# Tuning a nanobody against Immunity protein 10

The target was Immunity protein 10 of a polymorphic toxin system from Pseudomonadota.

Target sequence: MMTYDLYGVECLNLVSAKAQIEALAGILFEERDSTYHGGVYYLYGDNSSEHFVLKNNIDPYDGEPVEQEFSDYPVLLYVNATGRSLELMEILKRKAGFSLLRHEVF

Starting nanobody, numbered sequentially along the chain: QVQLQESGGGLVQAGGSLRLSCAASGSSRRIDAMGWYRQAPGKEREFVAGIYNRGKTYYADSVKGRFTISRDNDTVYLQMNSLKPEDTAVYYCAANPNGVSWDIDPTEYWGQGTQVTVSS

A model of the two together, with the target as the first chain:
Amino acid sequence: MMTYDLYGVECLNLVSAKAQIEALAGILFEERDSTYHGGVYYLYGDNSSEHFVLKNNIDPYDGEPVEQEFSDYPVLLYVNATGRSLELMEILKRKAGFSLLRHEVF
Amino acid sequence: QVQLQESGGGLVQAGGSLRLSCAASGSSRRIDAMGWYRQAPGKEREFVAGIYNRGKTYYADSVKGRFTISRDNDTVYLQMNSLKPEDTAVYYCAANPNGVSWDIDPTEYWGQGTQVTVSS
Repeated sequence: MMTYDLYGVECLNLVSAKAQIEALAGILFEERDSTYHGGVYYLYGDNSSEHFVLKNNIDPYDGEPVEQEFSDYPVLLYVNATGRSLELMEILKRKAGFSLLRHEVF
Repeated sequence: QVQLQESGGGLVQAGGSLRLSCAASGSSRRIDAMGWYRQAPGKEREFVAGIYNRGKTYYADSVKGRFTISRDNDTVYLQMNSLKPEDTAVYYCAANPNGVSWDIDPTEYWGQGTQVTVSS
């Protein structure tokens, strides 16, 4: 059972959110830049396992929110294919600014 | 492991139309981003069109108004109208199951490519 969680981050910019998540979850993000769409984001992991994507909620293609229904959240954290969803929810909730926006199990 | 199978390529006269299809298989999980890239002889692979799981679509400036991307579950389509000789290329389907927008790494899963040739 693999879980896909989306968190919204209100009180931190992208770089500050990166540092806080790295400390809380014990991971190291890699900075990525999409050469096709002009966007910078942070990635931990890959498609074969648990992977985190941290990015601004602004689509560089048109300037609109990436997640339209969650436009009030300037930073988005995607926690993908995780077997530790409950552990991460507890950890992330202990710090201000992390809100669970979507929870999907596959 | 996601597997992508393209179809619908071929030879067409300038001004004509083609519809490409790409079916994804081998994944029990939702594929968040799918799209099309192309590579003409002697050129770098370039983005053509993409579609995010929630329906948002993206187009390269060179194809806006002529190409339409659409999606039905894990099958993506590219309707190509008003084709020009410069559209001649191998068209590759791409997918990223962990993509949350179209700005993901384009090398995660690729199809084998389908040739589109537009004659003048």

All structures, and all verdicts on whether a mutation strengthened, weakened or maintained binding, came from calculation rather than experiment.

## Round 1: R54N, V100F

Mutating the starting binder with R54N in CDR2 and V100F in CDR3 weakened predicted binding. R54 had only grazed target E67 and E69, while V100 had rested against target Y78. The bulkier phenylalanine may have fitted poorly there, but the variant could not be placed reliably on the target. The starting design remained the current lead.

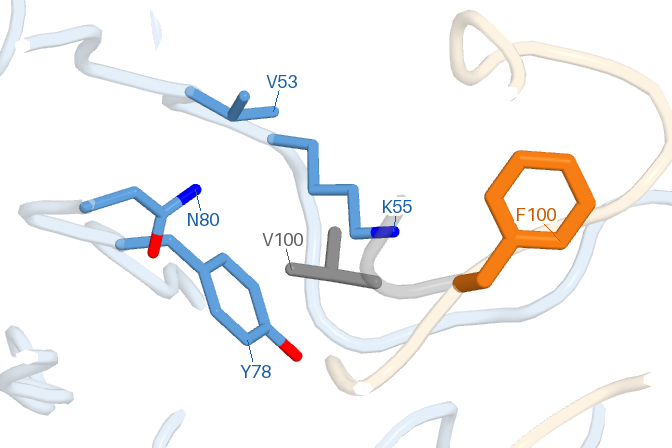
V100F is shown with the old side chain in gray, the new one in orange, and target V53, K55, Y78 and N80 in blue. In every panel, a dashed line is a polar contact in that particular model; a bond that most other predictions lack is treated as absent in the text.

## Round 2: R30N, V100S

R30N in CDR1, together with V100S, was disfavored by the calculation. R30 had formed a salt bridge with target E104, which neutral asparagine cannot do, and serine offered target Y78 less nonpolar surface than valine. Either change could have mattered, and no dependable bound structure emerged to distinguish them.

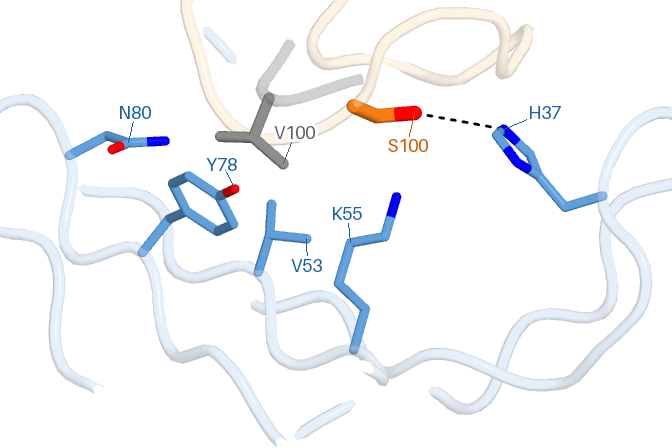
V100S is shown with target H37, V53, K55, Y78 and N80.

## Round 3: Y59S, N96D, V100I

Y59S in CDR2, with N96D and V100I in CDR3, was predicted to be deleterious. Binder Y59 had brushed target Y61, and N96 had lacked a stable partner. Isoleucine kept the hydrophobic character of the valine that had met target Y78, yet the binding geometry was again uncertain, leaving the cause unresolved.

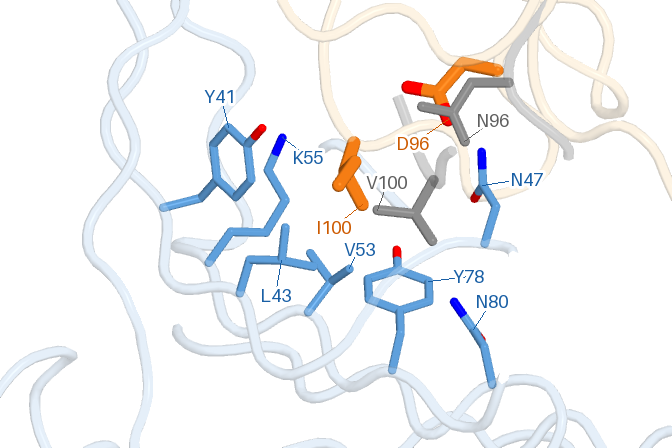
V100I and N96D are overlaid on the earlier design's pose, with target residues including L43, N47, V53 and Y78.

## Round 4: G99H, D103E, E108A

With G99H, D103E and E108A, all in CDR3, the modelled interface improved, and this variant became the current lead. Glycine had made no lasting contact, whereas H99 lay against target V53 and Y78. E103, a methylene longer than aspartate, settled against target S34 and Y41, which D103 had scarcely reached. A108 used its backbone to hydrogen-bond to target N47, replacing a marginal contact.

Binder N98 also gained packing against target Y4 and N80, although W102 lost its packing on target H37. Filling underused space plausibly helped, but no single mutation could be credited.

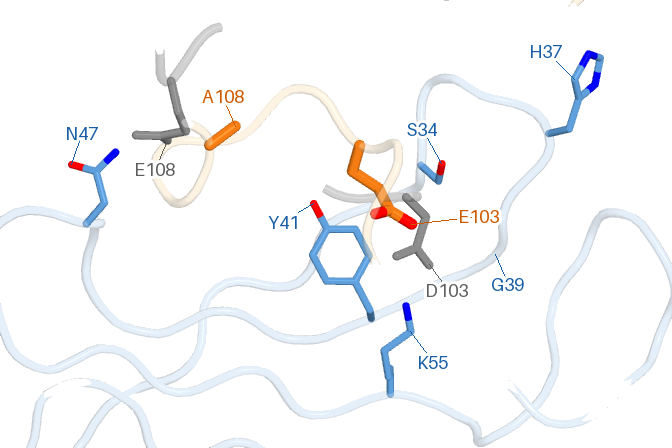
D103E and E108A are shown with target residues including S34, Y41 and N47.

## Round 5: I104Y, D105E, T107Y

Predicted binding was far weaker with the CDR3 mutations I104Y, D105E and T107Y. In the current lead, I104 skimmed target R32, D105 lay against target R32 and L43 while hydrogen-bonding to Y41, and T107 met target L43 and H51. Enlarging all three may have crowded a close-fitting stretch, though no trustworthy pose was available to check.

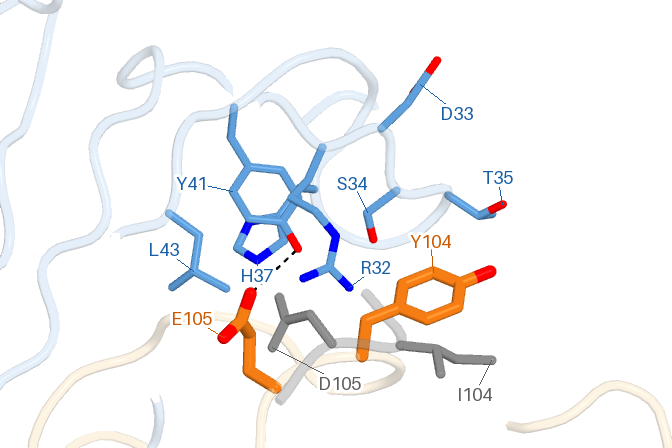
I104Y and D105E are shown with target residues including R32, Y41 and L43.

## Round 6: Y58H, D105E

The calculation disfavored Y58H in CDR2 combined with D105E. The smaller histidine still met target Y61 but lost tyrosine's hydrogen bond and packing with target D59. E105 leaned on target Y41 without the former hydrogen bond, and no longer packed against target R32 or L43. Binder P106 also lost a backbone hydrogen bond to target N47. Keeping a ring or a charge did not guarantee keeping the fit.

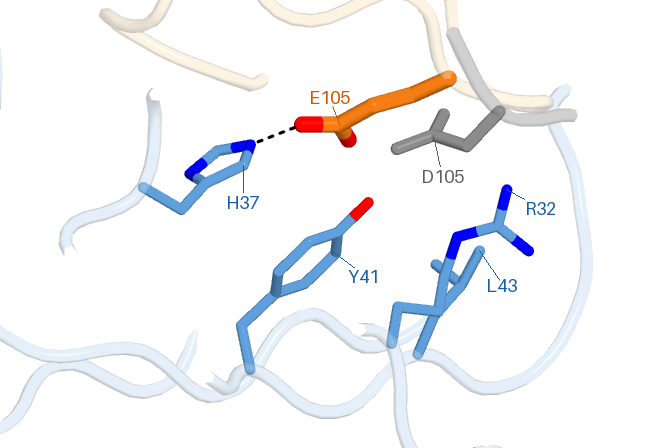
D105E is shown with target R32, H37, Y41 and L43.

## Round 7: Y52R, K56N, D105M

The modelled interface deteriorated sharply with Y52R and K56N in CDR2 plus D105M. Y52 had hardly touched target D59, and R52 found a hydrogen bond to the backbone of target V66. However, K56's salt bridges to target D59 and D62 gave way to a hydrogen bond to D62, and M105 held none of the aspartate's contacts. Those losses probably outweighed the gain.

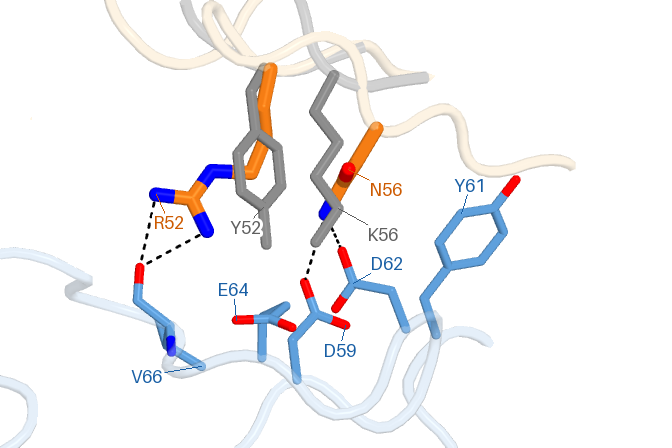
K56N and Y52R are shown with target D59, Y61, D62, E64 and V66.

## Round 8: R29F, W102F

R29F in CDR1 and W102F in CDR3 made predicted binding far stronger, and both were carried into the current lead. R29 had lain against target Y4 and F106 and paired with target E104, but its positive charge sat near target R102. Phenylalanine kept the packing and gave up both attraction and repulsion, a trade that plausibly suited this aromatic patch.

Binder F102 packed against target H37, whereas the tryptophan had only grazed target Y36. Nearby, binder P97 reached target Y4 and N98 hydrogen-bonded to target N80. Each mutation's share of the gain remained unknown.

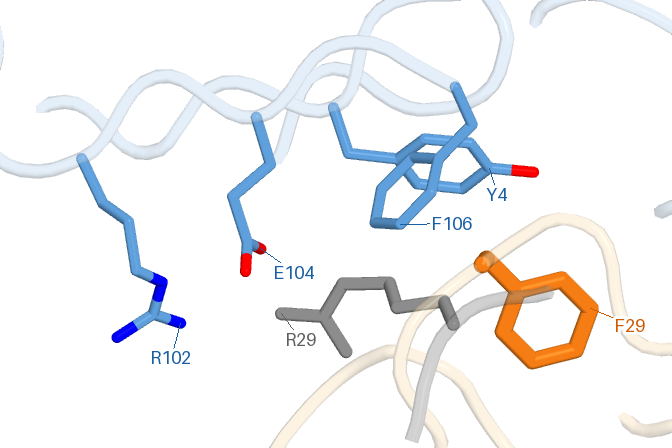
R29F is shown with target Y4, R102, E104 and F106.

## Round 9: S28L, P106T

S28L in CDR1 with P106T in CDR3 was strongly disfavored by the calculation. Position 28 was peripheral before and after. P106, however, had nestled against target L43 and D46 and made a backbone-to-backbone hydrogen bond with N47. Threonine lost that packing, leaving only a hydrogen bond from its backbone to target N47. Proline restricts backbone rotation, so it may have shaped the loop as well as supplying contact surface.

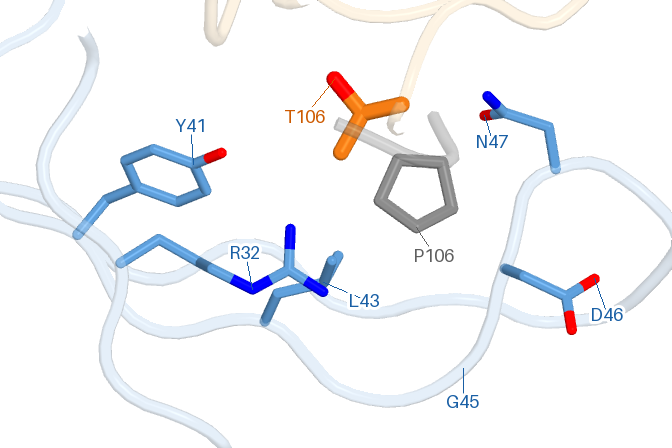
P106T is shown with target residues including L43, D46 and N47.

## Round 10: R30K, Y59S, P106L

Together, R30K, Y59S and P106L were predicted to be highly deleterious. K30 preserved the salt bridge to target E104, and S59 gave up only a faint contact with target Y61. L106 packed against target Y41 and L43 but lost D46 and the backbone pairing with N47, suggesting that hydrophobicity alone could not replace proline's geometry.

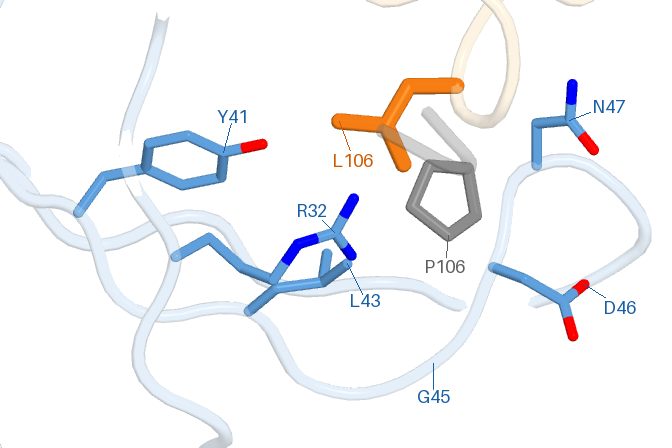
P106L is shown with target residues including Y41, L43, D46 and N47.

## Round 11: Y58N, P106T

Y58N paired with P106T gave much weaker predicted binding. N58 still hydrogen-bonded to target D59 and touched Y61, but no longer packed against D59. T106 retained only target L43. Binder D105 gained a salt bridge to target R32, as it had in the previous two rounds, so a new ion pair was not in itself a sign of improvement.

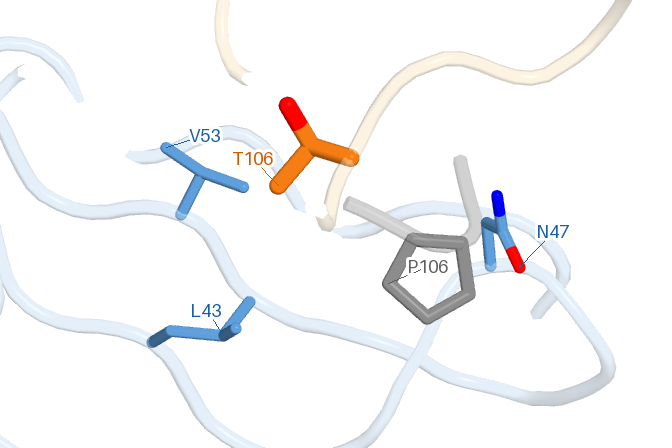
P106T is shown with target L43, N47 and V53, the old binder overlaid on the new pose.

## Round 12: K56T, Y58W, P106L

Under K56T, Y58W and P106L, the modelled interface deteriorated greatly. T56 exchanged lysine's salt bridges for packing against target Y61, and W58 met target Y36 and Y61 but let go of D59. L106 again lacked proline's contacts with target D46 and N47. Binder R54 took over the salt bridges to target D59 and D62, apparently without making up the difference.

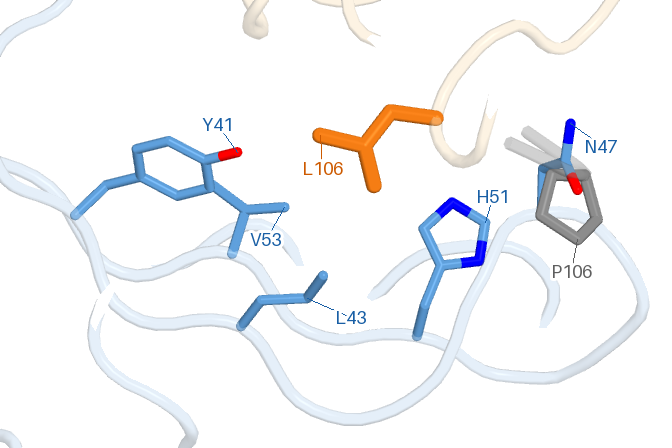
P106L is shown with target Y41, L43, N47, H51 and V53, the old binder overlaid on the new pose.

## Round 13: Y52T, N53S

The CDR2 mutations Y52T and N53S were predicted to be beneficial and joined the current lead. Neither position held a steady target contact before or after, so direct contacts did not explain the result. Elsewhere, binder R30 gained packing against target E104, and N98 gained packing against target Y4 and a hydrogen bond to the backbone of target D5, while H99 released target V66. Smaller side chains may have let the loops settle differently.

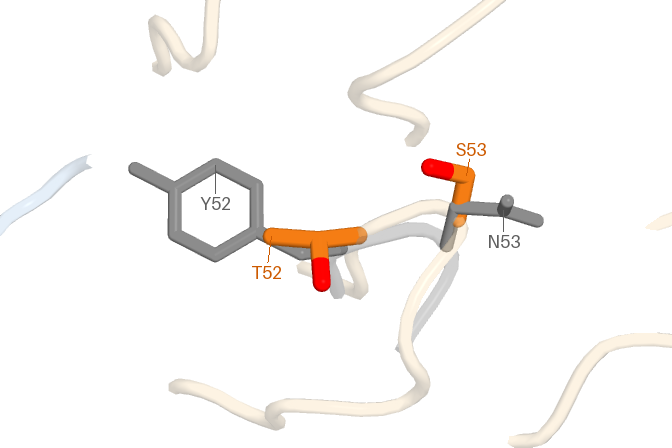
Y52T and N53S are shown with no target residue close enough to draw.

## Round 14: S28F, Y109L

Predicted binding weakened with S28F and the CDR3 mutation Y109L. Despite its size, F28 only brushed target F106, as serine had. L109 stayed against target N47 but, lacking a hydroxyl, could not reproduce tyrosine's hydrogen bond to that residue's backbone. This was a plausible cost, as was binder N98 losing its bond to target D5.

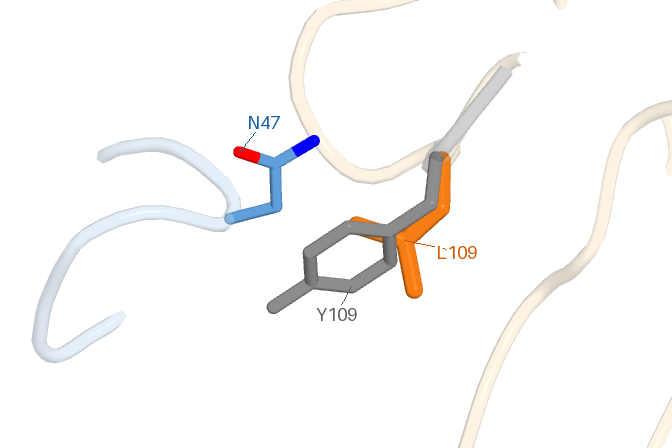
Y109L is shown with target N47.

## Round 15: R30K, D105E

The charge-preserving pair R30K and D105E was disfavored by the calculation. K30 kept the salt bridge to target E104 but shifted its packing to target Y4 and F106. E105 kept the hydrogen bond to target Y41 and added a salt bridge to R32, while losing L43. These mixed changes offered no clear explanation, although binder N98's separation from target Y4 and D5 may have contributed.

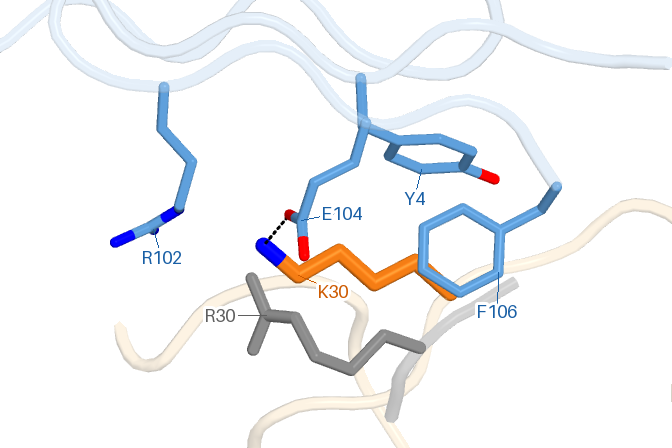
R30K is shown with target Y4, R102, E104 and F106.

## Round 16: R30W, Y58V

R30W with Y58V was predicted to be strongly deleterious. W30 offered target E104 a hydrogen bond in place of a salt bridge, and the short V58 reached target Y61 but not D59. The binder also shifted on the target, and K56 lost its salt bridge to target D59. One or both original residues may have helped hold the nanobody's orientation.

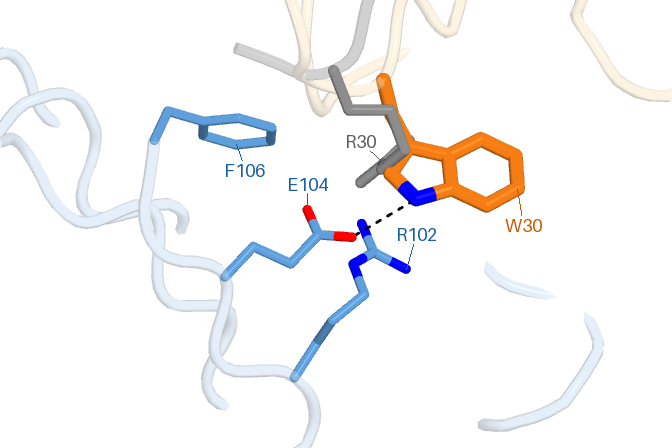
R30W is shown with target R102, E104 and F106.

## Round 17: N98D, P106S

The modelled interface deteriorated severely with N98D and P106S in CDR3. N98 had packed against target Y4 and N80 and hydrogen-bonded with D5, N80 and R102, whereas D98 merely lay against target Y78. Aspartate lacks asparagine's side-chain hydrogen-bond donor, and its charge may have been unwelcome near target D5. S106 lost all steady contact, so either mutation could have been costly.

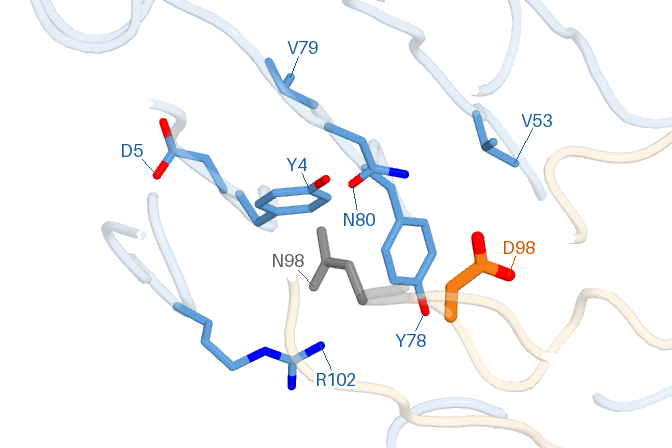
N98D is shown with target residues including Y4, D5, Y78, N80 and R102.

## Round 18: F29I, D32Q, T57V

F29I and D32Q in CDR1, with T57V in CDR2, led to weaker predicted binding. I29 retained target F106 but lost Y4, as did binder P97. Q32 removed a negative charge near target E67, and position 57 stayed at the fringe of target Y61. Reduced packing on Y4 probably outweighed any electrostatic relief, and the current lead was retained.

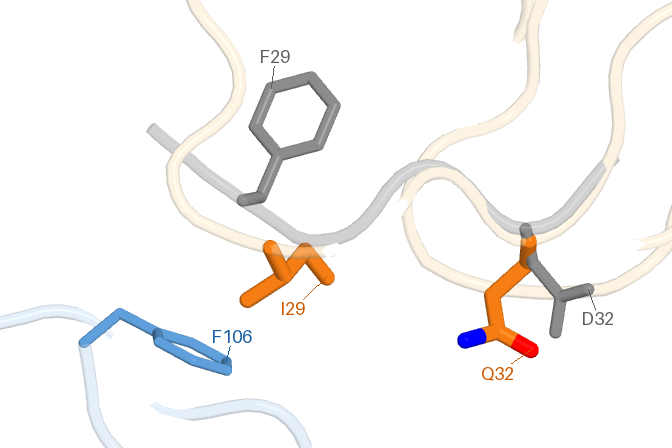
F29I and D32Q are shown with target F106, the old binder overlaid on the new pose.

## What this target wants from a binder

The best design came from round 13 and carried R29F, Y52T, N53S, G99H, W102F, D103E and E108A. Its interface was modelled with confidence, and its predicted binding was far stronger than that of the starting design.

Final sequence: QVQLQESGGGLVQAGGSLRLSCAASGSSFRIDAMGWYRQAPGKEREFVAGITSRGKTYYADSVKGRFTISRDNDTVYLQMNSLKPEDTAVYYCAANPNHVSFEIDPTAYWGQGTQVTVSS

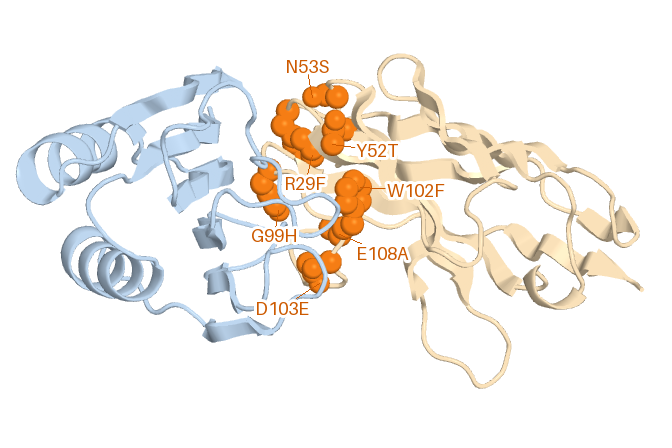
The whole final complex is shown with the target in pale blue, the binder in pale orange, and side chains that differ from the start as orange spheres.

Because mutations always came in groups, preferences at single positions are inferences. In CDR1, the predictions favored a neutral aromatic at 29 against target Y4 and F106, and arginine at 30 paired with target E104. In CDR2, they favored lysine at 56 for target D59 and D62, tyrosine at 58 spanning target D59 and Y61, and small polar residues at 52 and 53.

CDR3 carried most of the modelled interface. The predictions favored asparagine at 98 for hydrogen bonds to target D5, N80 and R102, histidine at 99 against target V53 and Y78, valine at 100, phenylalanine at 102, and glutamate at 103 reaching target S34 and Y41. Further along, they favored compact D105, P106, T107 and A108 over target Y41, L43, N47 and H51, followed by a hydrogen-bonding tyrosine at 109.

The calculation disfavored every variant that replaced binder R30, K56, Y58, V100, D105 or P106, even conservatively, and those lacking K56 or P106 always fared far worse. The predictions therefore favored preserving these residues, avoiding extra bulk from 104 to 107, and seeking gains where side chains fell short of the target.